Reading Mutations in a Nanobody Against a DUF86 Protein

The target is a bacterial DUF86 domain-containing protein: MAVRSLIPPLSDIIEAIERIRAELRDVSIDEFAADWRRRWLVERGVEIVSEASRRLTDELKARHPEIPWQKVAGIGNVLRHDYESIAAPIMWKLAQADLPILERVCREELKAEEKSERRD

The starting nanobody, numbered sequentially rather than by an antibody scheme, is: EVQLLESGGGEVQPGGSLRLSCAASGFTLSRNFMSWYRQAPGKQREWVSTIDPKGITNYAESVKGRFTISRDNAKNTLYLQMSSLRAEDTAVYYCARLGLFDIPDSSSYYPGVWGQGTLVTVKP

Computed backbone of the complex, before any changes:
Amino acid sequence: MAVRSLIPPLSDIIEAIERIRAELRDVSIDEFAADWRRRWLVERGVEIVSEASRRLTDELKARHPEIPWQKVAGIGNVLRHDYESIAAPIMWKLAQADLPILERVCREELKAEEKSERRD
Amino acid sequence: EVQLLESGGGEVQPGGSLRLSCAASGFTLSRNFMSWYRQAPGKQREWVSTIDPKGITNYAESVKGRFTISRDNAKNTLYLQMSSLRAEDTAVYYCARLGLFDIPDSSSYYPGVWGQGTLVTVKP
């Protein structure tokens, strides 16, 4: 029976968040709202985060109850299908306030997962 | 219980000023992402301003330079100082706490904690 590593989904989340934050560095909310390319990049990056979060185990999620994992799993689909009704400020808060908290959790779990694999 | 209570709305002449207040209870306002939204008759709710836990503020372009968001941590109260008011600022103004990964949906309600709203009317 194959056991799926958590390194790929954790890495996918971290990389997507890093790219979103890099794209928004020194960008104002007004510049973000006016730039469809940045909005598409953020929307795609959040979809990656959402998809990868669904590949994390319930055990990992239970260690971090401060993360609303069901909202994380659903947010990409909401952004993708409802983009006309979702204001730039919501995407901005997501990128600037919410994603860094998830990133920290994923980095902690990635370090633990990499340590466990080395002991093999 | 977590609650938000807005006050300070009313009728004002164009060019006038109003200060809205939002008293928070059941949580520490300064540790949260706090926002003002508004909804004009027949329109979707729109974002107005935000203050984050670090005190960094952001404003919608339509209100930039005229509105100021602030807070008084000792009173656990959020403020919106509105000046140079225009007819298009007429709306119900809402105070909101946006929690982690809250996603508003324009066809339903915003997830999170909202106040009841306070009406601002700018006379023609």

Every structure and outcome here is a computer prediction based on how a model rates the interface, and none is measured.

What does Leu100Ile, in the binder's CDR3 loop, do to the starting design? Result: By the model, the mutant is about as likely to bind, so the start remains the baseline. Leucine lies against target Ile67, Pro68, Asp98 and Ile101. Isoleucine, equally hydrophobic but branched nearer the backbone, gives up only Ile67, which suggests that this contact is dispensable.

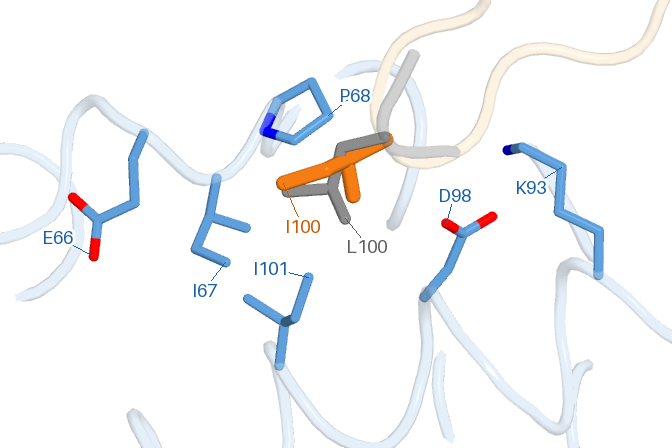
Leu100Ile near target Ile67, Pro68, Asp98 and Ile101, with the old side chain gray, the new one orange and target residues blue. Each close-up shows one of several predicted models, with close polar atoms joined by dashes; the text counts only contacts that most of the models share.

How does Ser106Tyr, further along CDR3, fare? Result: The model finds binding less likely, and the baseline stays. Serine has no steady partner, whereas tyrosine reaches target Pro89. The binder shifts, bringing its framework Trp47 against target Gln96 and Ala97, but its Phe33 leaves target Lys93 and Ala97, and its Leu98 also leaves Lys93. The new contacts seem not to repay those lost.

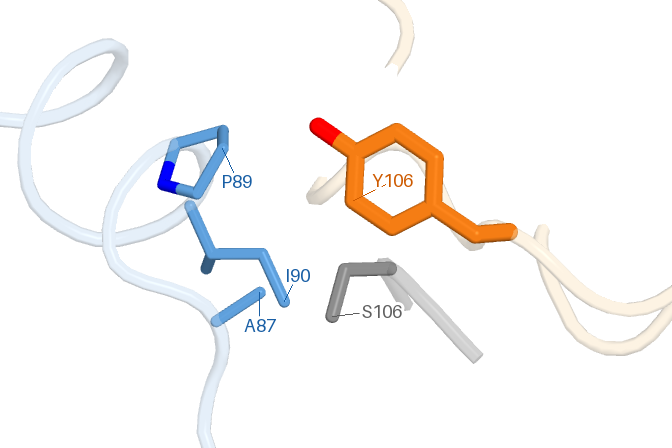
Ser106Tyr beside target Ala87, Pro89 and Ile90, with the old binder laid onto the new pose.

What follows from Ile103Tyr in CDR3? Result: The predicted chance of binding hardly moves, and the mutation is not kept. Tyrosine retains isoleucine's contacts with target Ile75 and Val78 and adds Lys71 and Ile90. Elsewhere, binder Asn58 meets target Ile29, and binder Pro104 meets target Ile86. This largely hydrophobic patch apparently has room for a ring, though more contacts need not make a better design.

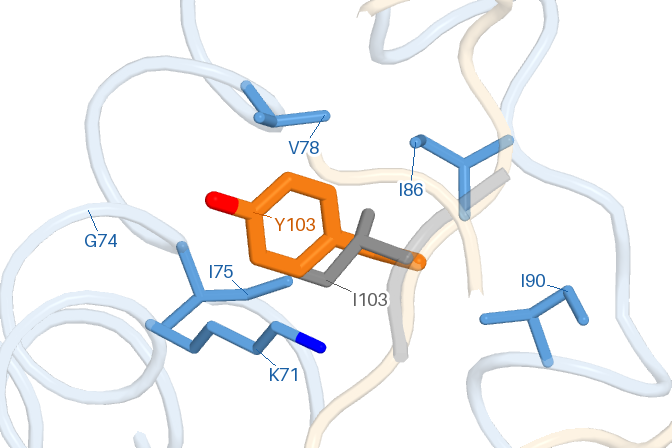
Ile103Tyr among target Lys71, Ile75, Val78 and Ile90.

What if CDR3 takes Phe101Tyr and Ser106Val together? Result: This mutant is far less likely to bind, by the model, and is dropped. In the baseline, binder Phe101 nestles among target Pro68, Lys71, Val72, Leu94, Asp98, Leu99 and Leu102, with a backbone hydrogen bond to Asp98, while binder Ser106 has no lasting contact. The mutant cannot be placed reliably. A hydroxyl may be costly to bury in that mostly nonpolar pocket, but the valine could also contribute.

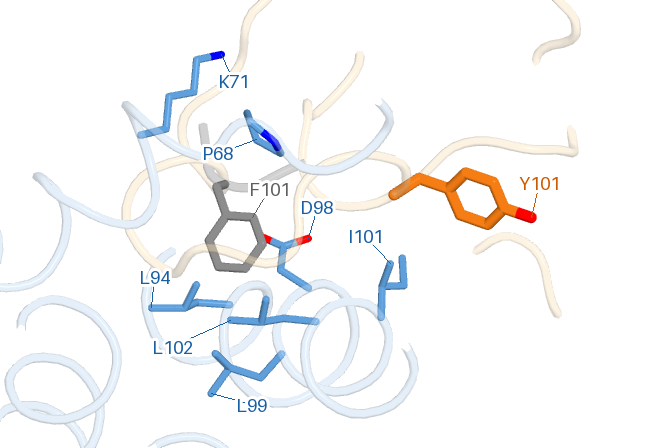
Phe101Tyr laid onto the baseline pose, near target Pro68, Leu94, Asp98 and Leu102.

How does the CDR3 pair Leu100Pro and Tyr109Asp compare? Result: The model rates it more likely to bind, and it becomes the baseline. Proline keeps only target Pro68 among leucine's partners, and binder position 109 has no steady contact before or after. The pose shifts, so that binder Trp47, Phe101 and Ile103 gain target Ala87, Ile75 and Ile86, respectively. Proline's constrained backbone may shape the loop favorably, but neither mutation can be credited alone.

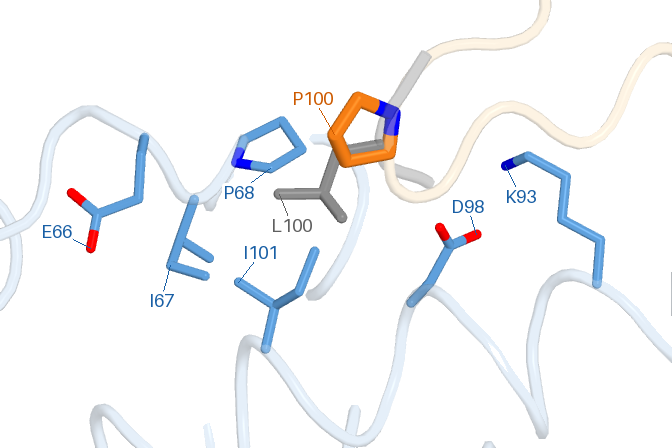
Leu100Pro beside target Ile67, Pro68, Asp98 and Ile101.

What does Phe101Val do to this baseline? Result: Binding becomes far less likely in the model, so phenylalanine stays. Its ring touches target Pro68, Val72, Ile75, Leu94, Asp98, Leu99 and Leu102, while the mutant has no dependable pose. Valine is hydrophobic too, but probably too short to fill the pocket.

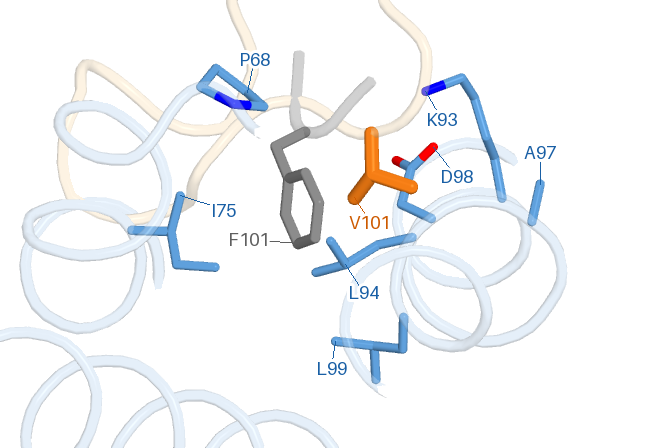
Phe101Val laid onto the baseline pose, among target Pro68, Ile75, Leu94 and Leu99.

And Phe101His, at the same position? Result: The model judges this mutant far less likely to bind as well, and the baseline holds. No trustworthy arrangement emerges to replace phenylalanine's packing. Histidine offers a flat ring, but a smaller and more polar one, suggesting that the pocket needs nonpolar bulk as well as aromatic shape.

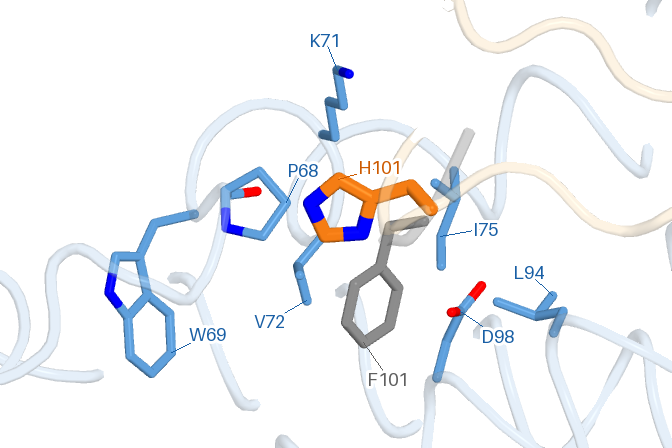
Phe101His laid onto the baseline pose, near target Pro68, Val72, Ile75 and Leu94.

What comes of combining Leu98Glu and Asp102Trp in CDR3? Result: The predicted likelihood of binding falls steeply, and both are discarded. In the baseline, binder Leu98 rests on target Lys93, and binder Asp102 forms a salt bridge with target Lys71. The model cannot settle on a placement for the mutant. Tryptophan cannot make that salt bridge, and glutamate puts a charge where a hydrophobic side chain sat, so either or both may be responsible.

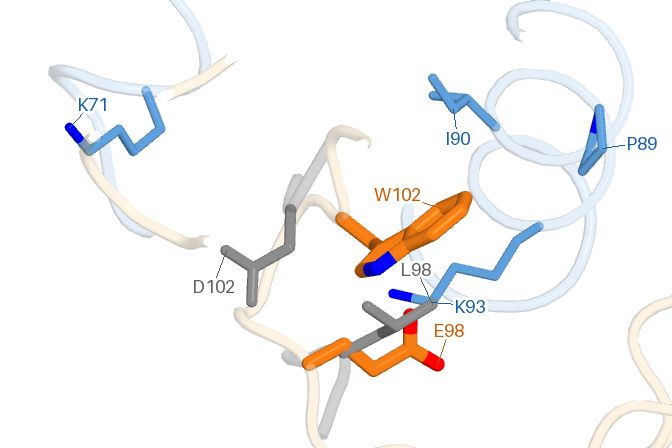
Leu98Glu and Asp102Trp with target Lys71, Pro89, Ile90 and Lys93.

How do Asn58Tyr in CDR2 and Pro100Phe in CDR3 fare together? Result: They leave the binder less likely to bind, by the model, and are not kept. Binder position 58 trades target Pro89 for Ile29. Phenylalanine adds target Ile67, Asp98 and Ile101 to proline's contact with Pro68, and binder Ile103 gains target Ile90. These mostly added contacts do not explain the decline.

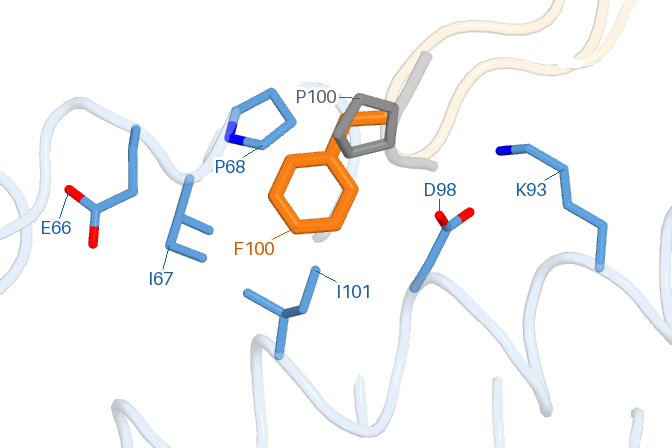
Pro100Phe against target Ile67, Pro68, Asp98 and Ile101.

What about Pro100Trp alone? Result: By the model, binding is far less likely, and proline remains. Proline's modest contact with target Pro68 gives way to a complex too uncertain to read. The broad, rigid indole may fit poorly, or the loop may change shape, but no contacts are available to decide.

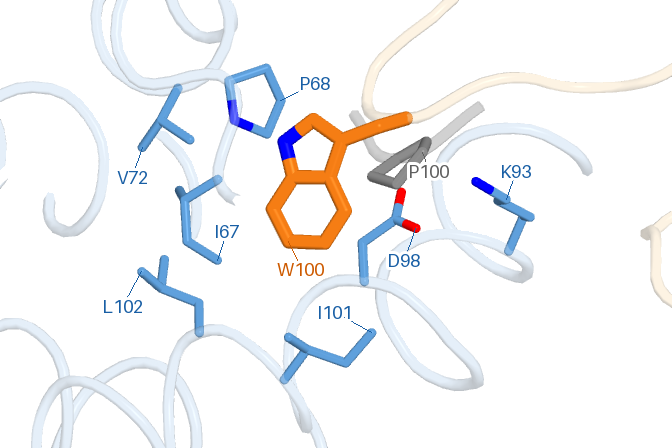
Pro100Trp near target Ile67, Pro68, Val72 and Asp98.

What happens with Asp105Met in CDR3? Result: The mutant is predicted to be less likely to bind, leaving the baseline in place. Aspartate sits close to the like charge of target Asp82, and methionine removes that pairing and touches target Ile86. However, the binder moves: its Trp47 loses target Ala87 and Pro89, and its Ile103 exchanges target Ile86 for Ile90. The lost packing may outweigh any relief from repulsion.

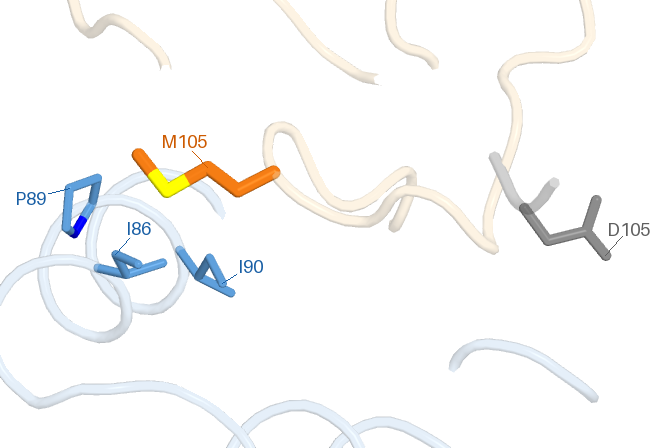
Asp105Met beside target Ile86, Pro89 and Ile90, with the old binder laid onto the new pose.

Where do Pro100Arg and Ile103Phe lead together? Result: The model sees about the same chance of binding, so neither is adopted. Arginine keeps target Pro68, adds Ile101 and hydrogen bonds to the backbone of Glu66. Phenylalanine keeps target Ile75 and swaps Ile86 for Met91 and Leu94. As the pose shifts, binder Tyr37 meets target Ile86, binder Arg45 makes a backbone hydrogen bond with target Ser85, and binder Trp47 trades target Ala87 for Ile29. Binder Phe101 loses target Ile75 and Leu99. Gains and losses appear to cancel.

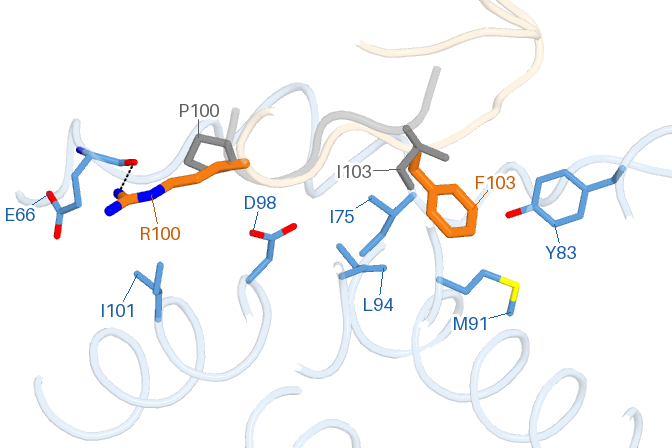
Pro100Arg and Ile103Phe with target Glu66, Ile75, Met91, Leu94 and Ile101.

What is the effect of Asn58Val with Phe101Tyr? Result: Modelled binding is far less likely, and the baseline stands. Binder Asn58 normally touches target Pro89 and binder Phe101 fills its pocket, but the mutant has no reliable position. Both mutants carrying Tyr101 fare badly, which points toward the hydroxyl, although neither tests it alone.

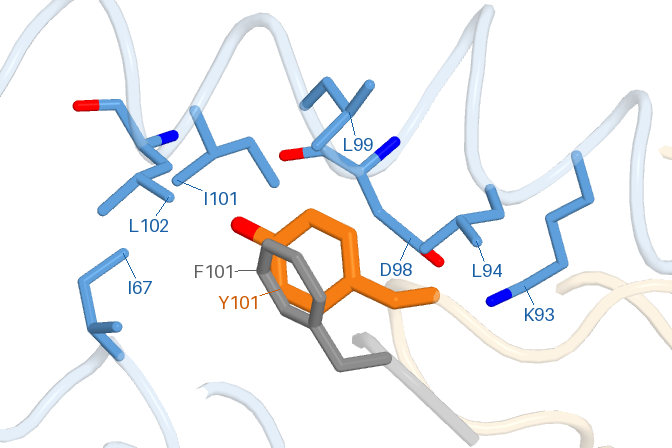
Phe101Tyr laid onto the baseline pose, near target Leu94, Asp98, Leu99 and Leu102.

How does Phe33Tyr in CDR1 compare? Result: This mutant is far more likely to bind, by the model, and becomes the baseline. Tyrosine lies against target Lys93 and Ala97, just as phenylalanine does. Binder Trp47 and Ile103 both gain target Ile90, and binder Asp105 gains target Val78. A hydroxyl may suit the polar surroundings of a lysine and help the binder settle, but no new hydrogen bond appears, and the contacts only partly explain so large a gain.

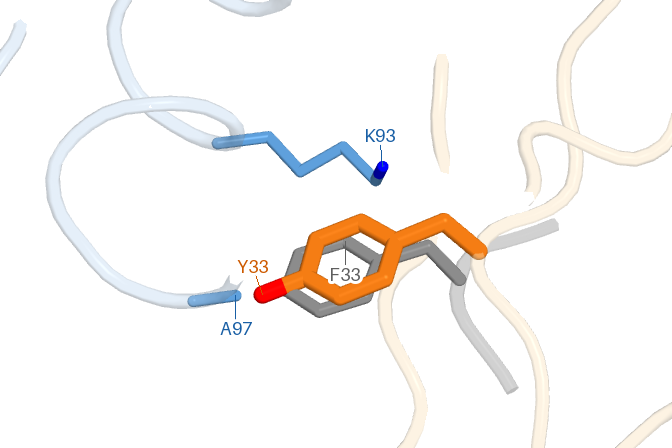
Phe33Tyr beside target Lys93 and Ala97.

What does Pro100Lys do on this background? Result: The model makes binding far less likely, so proline is retained. Its contact with target Pro68 is replaced by no dependable pose. Positive charge alone is a doubtful explanation, since arginine is tolerated here alongside Ile103Phe. The effect may depend on the rest of the loop.

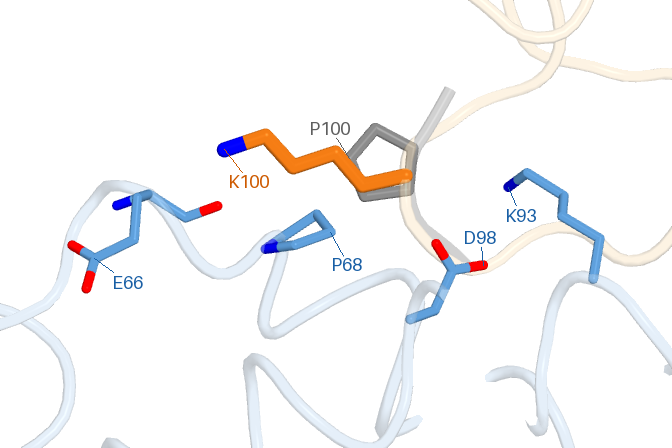
Pro100Lys laid onto the baseline pose, near target Glu66, Pro68, Lys93 and Asp98.

What does Leu98Ile in CDR3 bring? Result: Binding is more likely, by the model, and the mutation joins the baseline. Isoleucine preserves leucine's packing against target Lys93, adds Ile90 and gains a backbone hydrogen bond with Lys93. Binder Trp47 loses target Ile90, and binder Ile103 loses target Leu94. Branching near the backbone may hold the loop in a shape that suits the new bond.

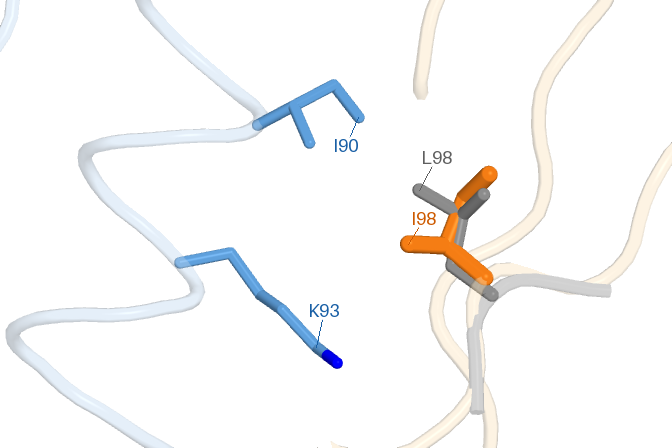
Leu98Ile with target Ile90 and Lys93.

The best design overall carries Phe33Tyr, Leu98Ile, Leu100Pro and Tyr109Asp. The model is confident of its interface and rates it far more likely to bind than the start.

Its sequence is: EVQLLESGGGEVQPGGSLRLSCAASGFTLSRNYMSWYRQAPGKQREWVSTIDPKGITNYAESVKGRFTISRDNAKNTLYLQMSSLRAEDTAVYYCARIGPFDIPDSSSDYPGVWGQGTLVTVKP

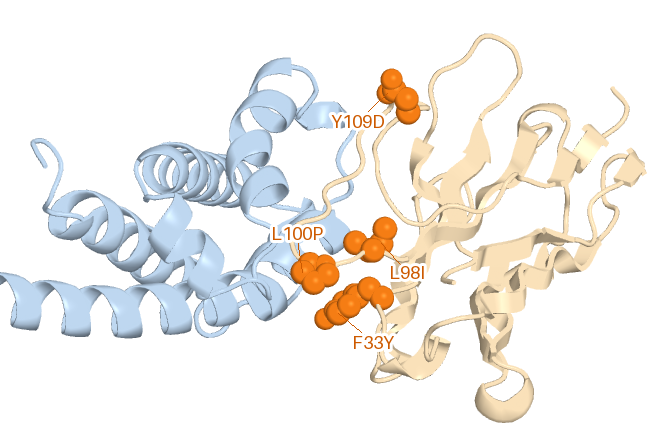
The whole final complex, with the target pale blue, the binder pale orange and side chains that differ from the start as orange spheres.

Against this target, the predictions favor a CDR3 anchored by Phe101, which fills the pocket of target Pro68, Val72, Ile75, Leu94 and Leu102 and makes a backbone hydrogen bond with Asp98. Around target Lys93, they favor binder Tyr33 and Ile98, with backbone hydrogen bonds from Ile98 and Gly99. Binder position 103 suits a hydrophobic side chain: isoleucine covers target Ile75, Val78, Leu79, Ile86 and Ile90, and aromatic rings appear tolerated without benefit. The favored design also keeps its Asp102 paired with target Lys71, its Ser106 hydrogen bonded to target Asp82 and Ser85, and its Trp47 and Asn58 against target Pro89.

The predictions support proline at binder position 100, though its benefit is not separated from that of Asp109. They disfavor tryptophan or lysine there, smaller or more polar residues at 101, methionine at 105, tyrosine at 106, and glutamate at 98 combined with tryptophan at 102.